The target is a response regulator from Microvirga, and the binder is a nanobody.

Target sequence: MSAPCCMIVEDQALIGMSLEAFLEDAGFSIAGPFPSCADALAWLEHNTPEVAVLDVSLRDGTALPIAHALKERNTPFAVYTGLPFTTSLPDELQDVP
Starting nanobody, with residues numbered straight along the chain: EVQLVESGGGLVQAGGSLRLSCAASGFTFGIIMGTWYRQAPGKEREWVAAIANTGSTLYADSVKGRFTISRDNSKNTVYLQMNSLKPEDTAVYYCNVLLFLSPGYMGSYWGQGTQVTVSS

The two are predicted to dock like this:
């Protein structure tokens, strides 16, 4: 059995470390955590994860370019927010394969 | 407090079907990702399927086309529909959920496992 690779995008270091630990315990290998859209996109130029977990609470909406890139590759991803929880997702996130 | 209730396991003949459930309750604001794993005696834990809160899914090759993972957000529950079961699917099946507990706080929780036995 090979561990599926999970990409993490999170700009808060302690949250990213916690995600890494939880997902490693769940049997994933980890790419990241990447603290910025630029770092994540750079990694995606040469790599493709099996799944990703994205923080969509970034101040400038930088997670959306990453979600778009993952959709183009048909790579599944999950989203979360560090801000007050909302019940809706951006339109680009609702059509994930 | 967070609780997971797994159900749906049992004994079934080859070719049969079972539906596993993993219901999360407590102070959850939502399931970020649900994952099913299985472990047969003397073997390493094998991931089976995952479902993200975006609705997207991922399956291991060994179950693709036979198993379907799904979720019901109103019940905070993840399901695994297992069809065309084979004796090699015999294992303890474990649910893992990555939960959004509050802004900036998440938790990963495992169920206690449910036995699935497929007789030939």
């Amino acid at each position: 059995m090979s561990a599926p690779c999970c990409m993490i995008v999170e700009d808060q270091a302690l949250i990213g470390m916690s995600l890494e630990a939880f997902l490693e315990d769940a049997g994933f290998s980890i790419a990241g955590p990447f603290p910025s859209c630029a770092d994540a996109l750079a990694w995606l130029e040469h790599n493709t994860p099996e799944v990703a977990v994205l923080d969509v609470s970034l101040r400038d909406g930088t997670a959306l370019p990453i979600a778009h890139a993952l959709k183009e590759r048909n790579t599944p991803f999950a989203v979360y927010t560090g801000l007050p929880f909302t019940t809706s997702l951006p339109d680009e996130l609702q059509d994930v394969p | 407090e967070v609780q997971l209730v797994e159900s749906g396991g049992g004994l079934v003949q080859a070719g049969g079907s079972l539906r596993l459930s993993c219901a999360a309750s407590g102070f959850t604001f939502g399931i970020i990702m649900g994952t099913w794993y299985r472990q047969a005696p003397g073997k390493e834990r094998e991931w089976v399927a995952a479902i993200a809160n975006t609705g997207s899914t991922l399956y291991a090759d060994s179950v693709k086309g036979r198993f379907t993972i799904s979720r019901d957000n109103s019940k905070n529950t993840v399901y695994l529909q297992m069809n065309s079961l084979k004796p090699e699917d015999t294992a303890v099946y474990y649910c893992n959920v990555l939960l959004f507990l509050s802004p900036g706080y998440m938790g990963s929780y495992w169920g206690q496992g449910t036995q699935v036995t497929v007789s030939s």

Everything below, structures and outcomes alike, is computed rather than measured; no assay stands behind it.

Does predicted binding survive Ser56→Gly/Leu99→Ala/Phe100→Tyr intact? Yes, and it improves by a large margin, so all three replacements go into the working design. Residue 56 is in the binder's second binding loop, where Ser56 packs against the target's Pro76; Gly56 only skims Pro76, Val96 and Pro97. Residues 99 and 100 are in the third loop. Leu99 has no steady contact with the target, and neither does Ala99. Phe100 packs against the target's Thr81, and Tyr100 keeps that packing while its side chain adds a hydrogen bond to the Thr81 backbone. That bond is the clearest gain, and it is one a phenylalanine side chain cannot make. Still, the three replacements arrive together, so none of them can claim the improvement.

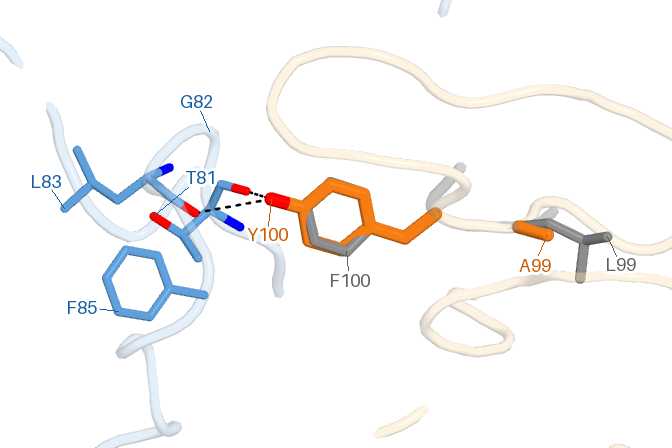
Phe100→Tyr and Leu99→Ala near the target's Thr81, Gly82, Leu83 and Phe85, with the old side chains in gray, the new ones in orange and the target's residues in blue. The close-ups each come from a single predicted structure, whose polar contacts are dashed; the text counts only contacts that most of the models share.

Does Thr35→Tyr help or hurt? It hurts, and the predicted loss is large, so the working design keeps Thr35. This residue is at the end of the first binding loop, close to the target's Ala26 and Phe28 but hardly touching them. Tyr35 does gain something, packing its ring against Phe28. Meanwhile the binder's Trp47, a framework residue, loses its own packing on Phe28. Tyr100 also picks up the target's Tyr80, which does not rescue the mutant. A likely reason is size: a small side chain fits here, and a large aromatic one seems to crowd its neighbors.

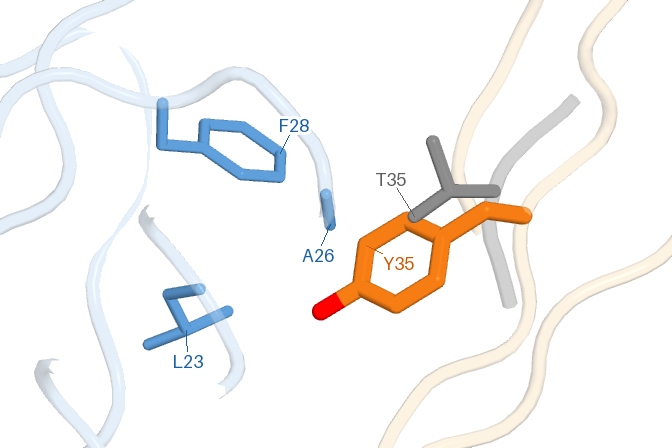
Thr35→Tyr beside the target's Leu23, Ala26 and Phe28.

Should I prioritize Gly56→Glu/Tyr100→Leu/Met106→Ile when choosing which binders to make? No, deprioritize it; predicted binding falls, and the working design stays as it is. Glu56 makes more contact than Gly56 does, packing on the target's Pro76 and hydrogen-bonding through its side chain to the Phe77 backbone. Leu100 gives up the hydrogen bond to Thr81 and merely brushes that residue. In the third loop, Ile106 holds on to both partners of Met106, the target's Leu19 and Tyr80. The contacts therefore show one gain, one loss and one draw, and they do not say which replacement does the damage. What they do show is that extra contacts at residue 56 are not enough to carry a mutant.

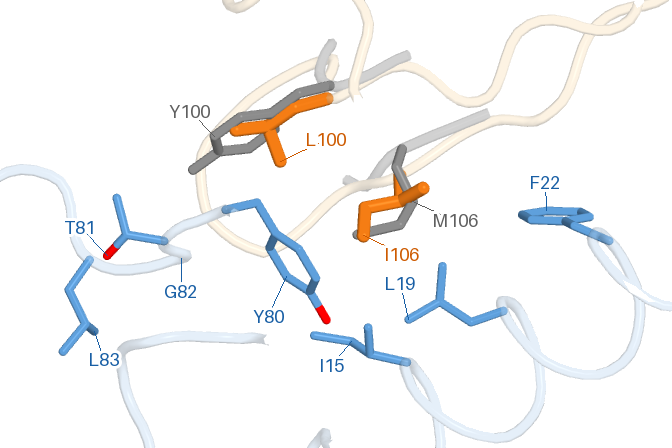
Met106→Ile and Tyr100→Leu, with the target's Leu19, Tyr80 and Thr81 among the residues drawn.

Does predicted binding survive Phe29→Ser/Thr54→Asp/Tyr100→Leu intact? No, it weakens, and none of the three is kept. Residue 29, in the first loop, has no steady contact with the target before or after. Thr54, in the second loop, is busier: its side chain hydrogen-bonds to the Phe77 backbone and packs on Phe77, Val79 and Val96. Asp54 keeps a side-chain hydrogen bond to that backbone, adds one between the two backbones, and packs on Pro76 and Phe77, but it loses both valines. Leu100 again drops the bond to Thr81. The whole binder also shifts, with Ala52 gaining Phe77 and Trp47 losing Phe28. A negative charge is probably a poor match for the nonpolar valines, though the other two replacements may contribute.

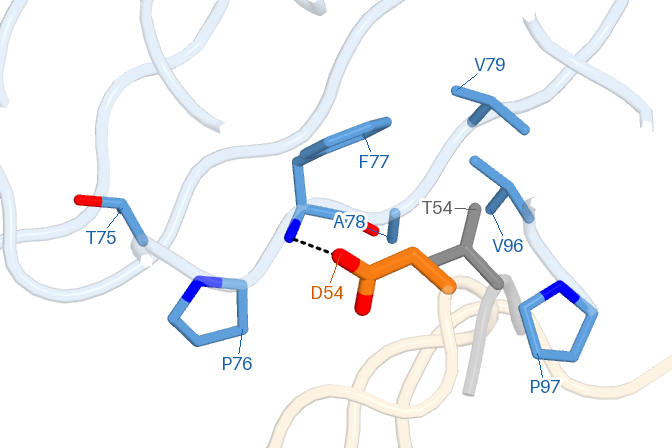
Thr54→Asp near the target's Pro76, Phe77, Val79 and Val96.

Does Met33→Asp/Leu58→Asn/Ser108→Thr help or hurt? It hurts badly in the prediction, and the working design is unchanged. The model can no longer place this mutant on the target with any certainty, so there are no new contacts to read. What is at stake is visible in the working design: Met33 in the first loop packs on the target's Phe28, Leu58 at the edge of the second loop packs on Glu50, and Ser108 in the third loop packs on Phe22. Putting a charged aspartate where a greasy methionine meets a phenylalanine looks like the harshest of the three changes, but that is an inference; the group was never split up.

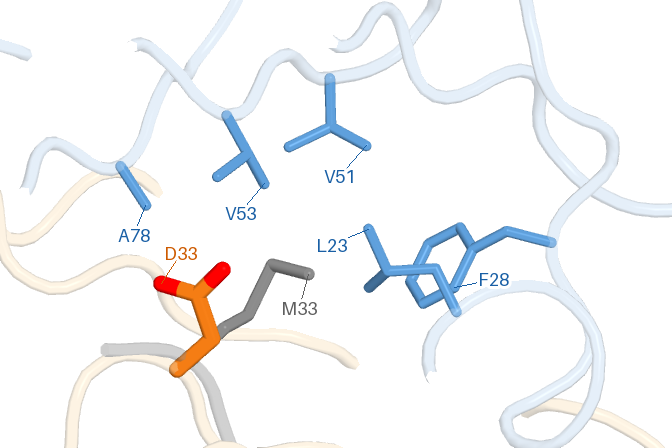
Met33→Asp laid onto the earlier design's pose, near the target's Leu23, Phe28 and Val51.

Should I prioritize Gly56→Arg/Asn96→Thr/Tyr100→Phe when choosing which binders to make? No, deprioritize it; predicted binding falls steeply, and all three residues revert. Once more the model does not settle on a trustworthy position for the binder. Before the change, Gly56 lies lightly against the target's Pro76, Val96 and Pro97, Asn96 at the start of the third loop grazes Ala26, and Tyr100 bonds to the Thr81 backbone. Phe100 has no hydroxyl with which to make that bond. Arg56 brings length and positive charge to a mostly nonpolar patch, which may well be unwelcome. Which replacement matters most stays open.

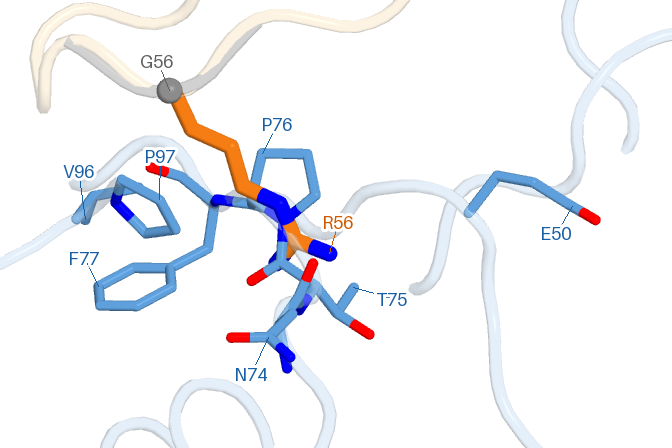
Gly56→Arg laid onto the earlier design's pose, near the target's Pro76, Phe77, Val96 and Pro97.

Does predicted binding survive Thr57→Gly/Leu98→Phe/Pro103→Lys intact? No, it weakens greatly, and the working design carries on without them. Leu98, in the third loop, packs on the target's Leu19 and Phe22; Phe98 keeps only Leu19. Pro103, further along that loop, packs on Pro84, whereas Lys103 does little more than pass near Gln94. Thr57 and Gly57 both touch the target only lightly. The binder moves as well: Ala52 gains Phe77 and Tyr100 gains Tyr80, but the framework's Arg45 loses its side-chain hydrogen bond to the Asp25 backbone. Trading a nonpolar proline for a charged lysine beside Pro84 plausibly costs something, as may the bulkier ring at 98, but the three are not separated here.

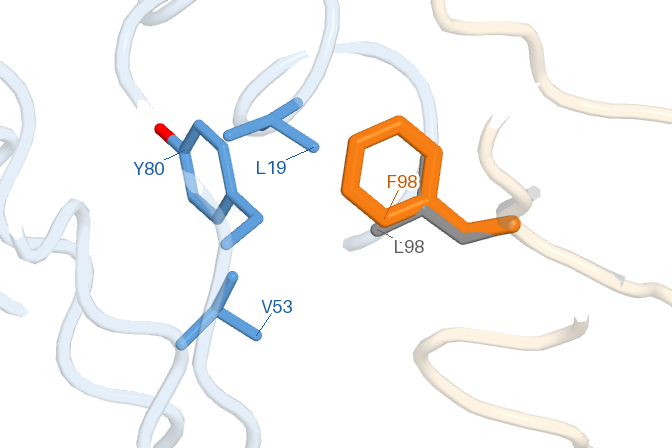
Leu98→Phe near the target's Leu19, Val53 and Tyr80, with the old binder laid onto the new pose.

Does Gly56→Phe/Pro103→Leu/Met106→Val help or hurt? It hurts, with a large predicted loss, and nothing is carried forward. No dependable placement comes out of the model, so the only contacts to discuss are the ones put at risk. Gly56 skims Pro76, Val96 and Pro97, Pro103 packs on Pro84, and Met106 packs on Leu19 and Tyr80, all on the target. Every newcomer is nonpolar, so polarity does not explain the fall. Size might: Phe56 is far larger than glycine, and Val106 is shorter than methionine. The mutant cannot tell us which of these counts.

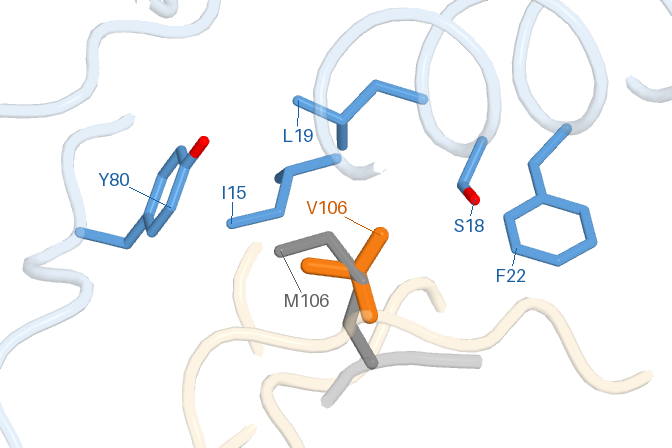
Met106→Val near the target's Leu19, Phe22 and Tyr80.

Should I prioritize Ile32→Leu/Thr54→Gly/Leu58→Ile when choosing which binders to make? No, deprioritize it; predicted binding falls, and the working design holds. Leu32, in the first loop, packs on the target's Tyr80 just as Ile32 does. Ile58 keeps Glu50 and adds Pro76. Elsewhere Met33 gains Val51, and Ala52 gains Pro76 and Phe77. The visible loss is at residue 54: Gly54 has no side chain to bond to the Phe77 backbone or to pack on Phe77, Val79 and Val96, and only a backbone-to-backbone hydrogen bond with Phe77 is left. That loss is the likeliest reason for the drop, although the replacements were made as a group.

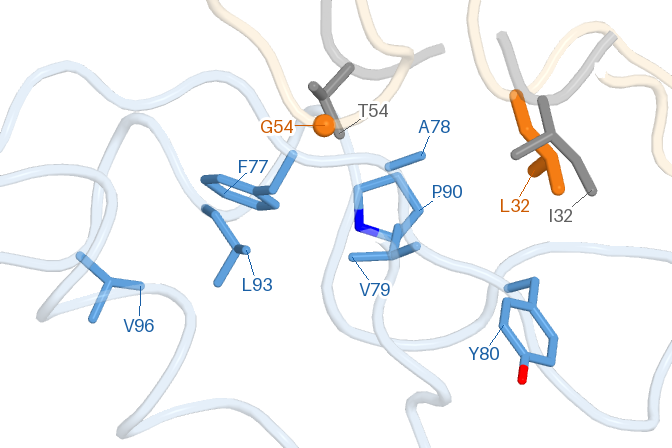
Thr54→Gly and Ile32→Leu, with the target's Phe77, Val79, Tyr80 and Val96 among the residues drawn.

Does predicted binding survive Thr54→Arg intact? No, it weakens severely, and Thr54 stays. This time the replacement is alone, so the result belongs to it. The model loses confidence in how the binder sits, and the threonine's bond to the Phe77 backbone and its packing on Phe77, Val79 and Val96 can no longer be counted on. A long, positively charged side chain is probably both too big and too polar for a place where a compact one nestles among nonpolar residues.

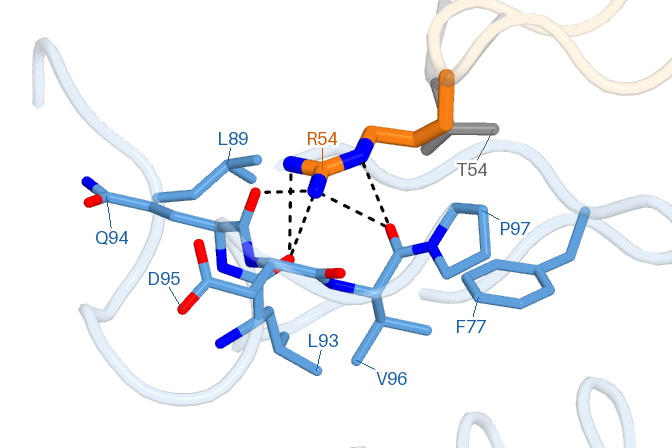
Thr54→Arg near the target's Phe77, Val96 and Pro97.

Does Tyr100→Ala help or hurt? Neither; predicted binding is about the same, and the working design keeps its tyrosine. This is a useful surprise, because the contacts change plenty. Ala100 has no steady contact with the target, so both the hydrogen bond to the Thr81 backbone and the packing on Thr81 disappear, and Leu98 loses Leu19 too. The simplest reading is that Tyr100 adds little by itself, even though its contacts look attractive. It also means that losing those contacts is a weak explanation for the failure of any mutant that changes residue 100 along with others.

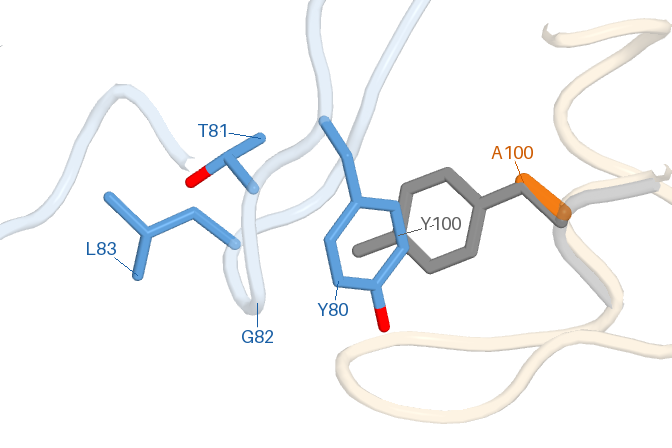
Tyr100→Ala near the target's Tyr80, Thr81, Gly82 and Leu83.

Should I prioritize Thr35→Tyr/Ala50→His/Gly107→Ala when choosing which binders to make? No, deprioritize it; predicted binding falls a long way, and the three are dropped. The modelled complex is too uncertain to yield new contacts. All three original residues are small and sit close to the target without gripping it: Thr35 near Ala26 and Phe28, Ala50 near Phe28, Gly107 near Phe22. Thr35→Tyr alone already brings a large loss, so it may be enough to explain this one. The bulk of His50 could add to the crowding, but no mutant tests it separately.

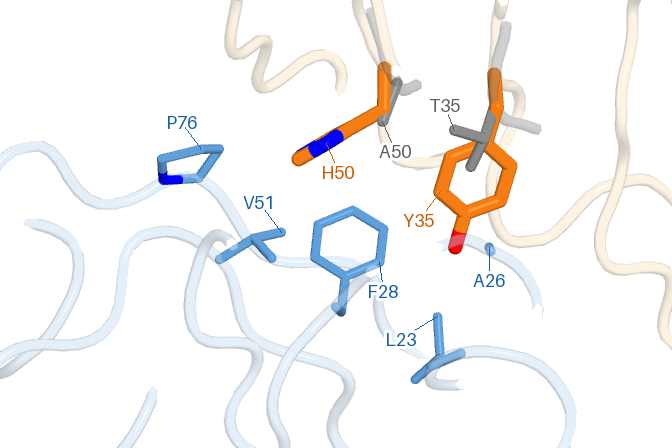
Thr35→Tyr and Ala50→His near the target's Ala26, Phe28 and Val51.

Does predicted binding survive Asn96→Gly intact? Yes, and it improves, so Gly96 joins the working design. As a lone replacement it earns the credit, though the contacts make a muddled case. Residue 96 only grazes the target, touching Ala26 before and Phe22 after. Around it, Trp47 gains packing on Ala26 and Gly27, and Gly56 forms a backbone-to-backbone hydrogen bond with Pro97. Against that, Tyr37 loses its bond to the Ala26 backbone, Tyr100 its packing on Thr81, and Trp110 its bond to Asp25. Perhaps removing a polar side chain from a nonpolar corner helps, but the contacts do not prove it.

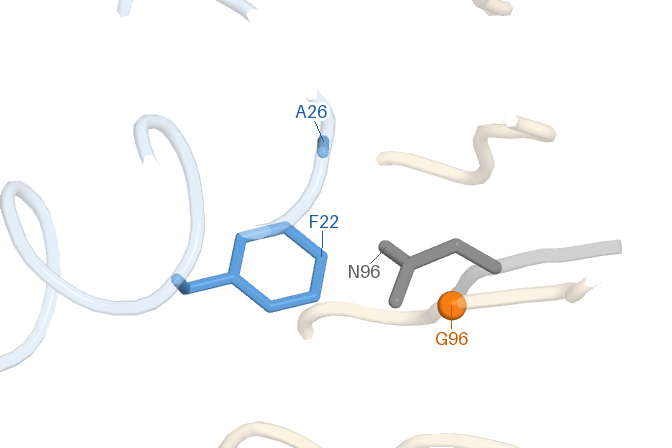
Asn96→Gly near the target's Phe22 and Ala26.

Does Ala52→Leu/Ser108→His/Tyr109→Thr help or hurt? It helps in the prediction, and all three replacements enter the working design. Residue 52 is in the second loop, where Ala52 reaches only the target's Ala78. Leu52 packs on Val51, Pro76, Phe77 and Ala78, a nonpolar side chain among mostly nonpolar neighbors. In the third loop, His108 keeps the packing Ser108 has on Phe22 and adds hydrogen bonds to both the backbone and the side chain of Ser18. Residue 109 brushes Phe22 either way. Two contacts go: Gly56's bond with Pro97 and Leu58's packing on Glu50. Leu52 and His108 are both plausible sources of the gain, but no mutant separates them.

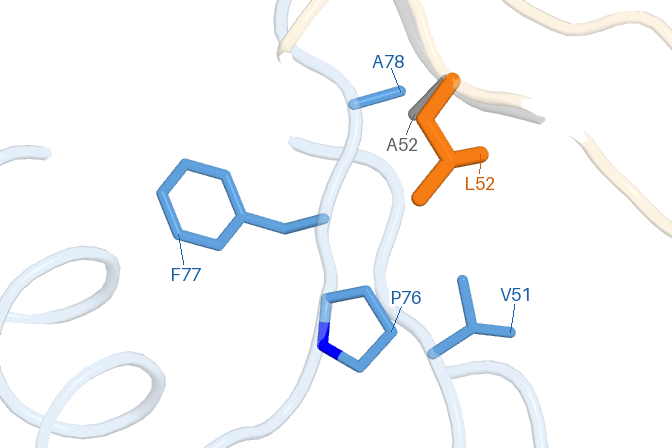
Ala52→Leu near the target's Val51, Pro76, Phe77 and Ala78.

Should I prioritize Thr54→Ser/Tyr100→Arg/Gly104→Arg when choosing which binders to make? No, deprioritize it; predicted binding falls, and the working design is kept. Ser54 is the mildest change yet at this residue, and its side chain still bonds to the Phe77 backbone. What it lacks is threonine's extra methyl group, and the packing on Phe77, Val79 and Val96 goes. Arg100 keeps a bond to the Thr81 backbone and packs on Thr81, but loses Tyr80. Gly104, in the third loop, lightly touches Thr81 through Pro84, while Arg104 has no steady contact. The lost packing at 54 is a reasonable suspect, not a proven one.

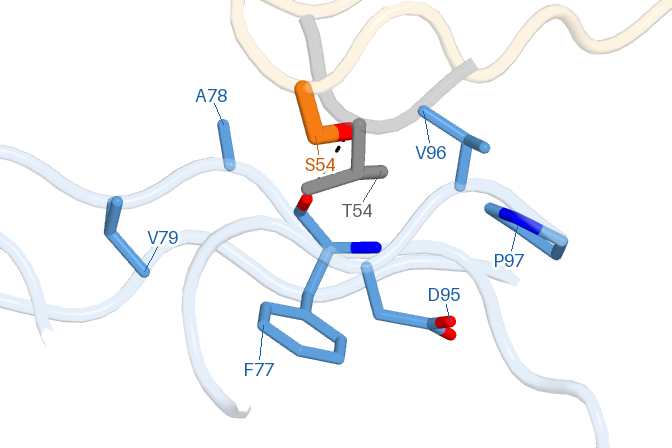
Thr54→Ser near the target's Phe77, Val79 and Val96.

Does predicted binding survive Ile32→Leu/Leu58→Asn/Tyr100→Glu intact? No, it weakens, and the replacements are set aside. Leu32 keeps its place on the target's Tyr80. Leu58 packs on Val51; Asn58 gives that up for packing on Pro76 and a side-chain hydrogen bond to the Glu50 backbone. Glu100 still packs on Tyr80 but no longer bonds to Thr81. Asn53 gains Ala78 and Pro103 gains Pro84, while Met106 loses Leu19. A polar asparagine is a weaker match for Val51 than leucine is, which may be part of the story, but gains and losses nearly balance and the contacts leave the cause open.

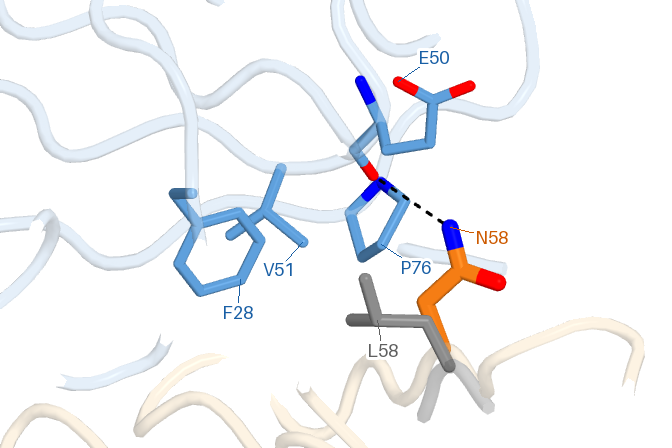
Leu58→Asn near the target's Glu50, Val51 and Pro76.

Does Thr35→Ser/Gly55→Phe/Tyr100→Phe help or hurt? It hurts, and the predicted loss is large, so the working design stands. On contacts alone one might expect the reverse. Gly55, in the second loop, hardly meets the target, whereas Phe55 packs on Asn74, Thr75, Pro76, Phe77 and Val96 and forms a backbone-to-backbone hydrogen bond with Phe77. But its neighbors are rearranged: Thr54 moves its side-chain bond from the Phe77 backbone to that of Val79, and His108 loses its bond to the Ser18 backbone. Ser35 stays a light toucher, and Phe100 keeps Tyr80 without the bond to Thr81. The bulk of Phe55 may disturb a loop that otherwise fits well.

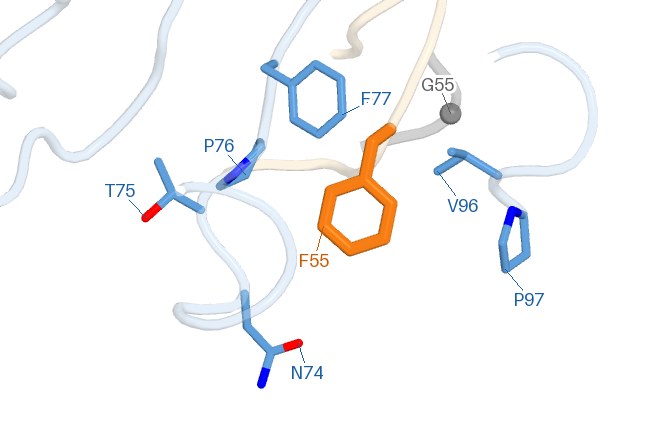
Gly55→Phe near the target's Pro76, Phe77 and Val96, with the old binder laid onto the new pose.

Should I prioritize Ile32→Val/Asn53→Met/Gly96→Ile when choosing which binders to make? No, deprioritize it; predicted binding falls sharply, and all three are rejected. The model again offers no placement worth reading in detail. In the working design Ile32 packs on the target's Tyr80, Asn53 in the second loop bonds through its side chain to the Val79 backbone, and Gly96 lies near Phe22. Met53 cannot replace asparagine's hydrogen bond in kind, and Ile96 puts bulk where glycine had been an improvement. Either could be to blame, or both.

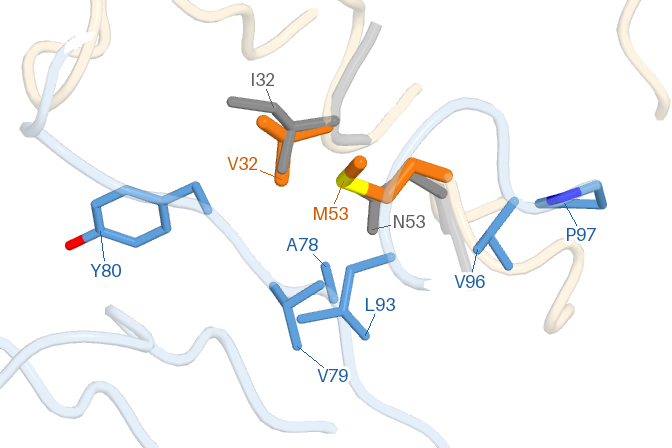
Asn53→Met and Ile32→Val laid onto the earlier design's pose, near the target's Val79 and Tyr80.

Does predicted binding survive Leu98→Ala intact? No, it weakens, and Leu98 remains. The replacement is alone, and the contacts agree with the outcome: Leu98 packs on the target's Leu19 and Phe22, while Ala98 reaches only Phe22. The smaller side chain probably leaves too little nonpolar surface to cover both.

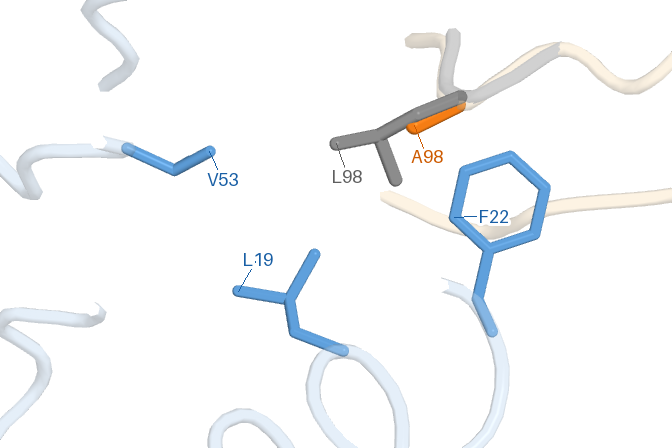
Leu98→Ala near the target's Leu19, Phe22 and Val53.

The best design overall is the working design as it now stands, with Ser56→Gly, Leu99→Ala, Phe100→Tyr, Asn96→Gly, Ala52→Leu, Ser108→His and Tyr109→Thr. Its predicted binding is far better than the starting nanobody's.

Final nanobody: EVQLVESGGGLVQAGGSLRLSCAASGFTFGIIMGTWYRQAPGKEREWVAAILNTGGTLYADSVKGRFTISRDNSKNTVYLQMNSLKPEDTAVYYCGVLAYLSPGYMGHTWGQGTQVTVSS

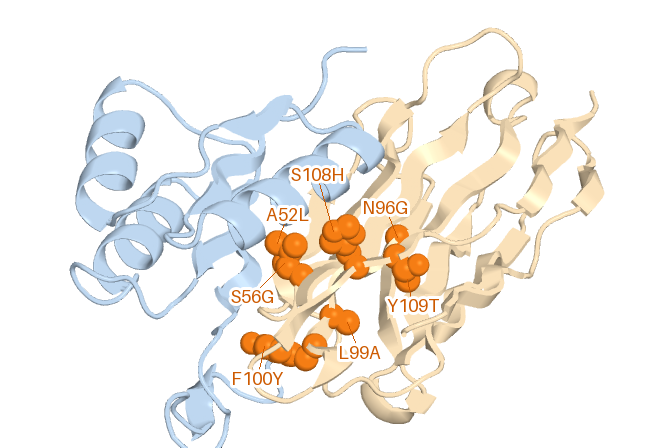
The whole final complex, with the target in pale blue, the binder in pale orange and the side chains that differ from the start as orange spheres.

So what does this target want from a binder? The predictions favor a mostly nonpolar surface with a few well-placed hydrogen bonds. In the third loop, keep leucine at 98 to cover the target's Leu19 and Phe22; alanine alone weakens it. Met106 shares Leu19 and also meets Tyr80, and isoleucine or valine there appears only in losing groups. Histidine at 108, reaching Ser18 and Phe22, looks promising, though it came in with other changes.

In the second loop, keep threonine at 54. It bonds to the Phe77 backbone and packs on Phe77, Val79 and Val96, and aspartate, glycine, arginine and serine all sit in weaker mutants, with arginine failing alone. Leucine at 52 suits the patch formed by Val51, Pro76, Phe77 and Ala78, again with shared credit. Asn53, bonded to the Val79 backbone, is worth leaving in place.

Keep side chains small where the binder only skims the target. Glycine at 96 is favored by itself, and tyrosine at 35 is clearly disfavored. Glycine at 55 and 56 also looks sensible, since larger residues there occur only in losing groups. Residue 100 seems forgiving, as alanine does about as well as tyrosine. In the framework, leave Arg45 to pair with the target's Asp25, and Trp47 to cover Pro4 and the stretch from Ala26 to Phe28.

Above all, avoid bulk or charge pushed into the nonpolar patches, and don't judge a mutant by its number of contacts: Phe55 gains many, and its mutant is still predicted to bind far worse.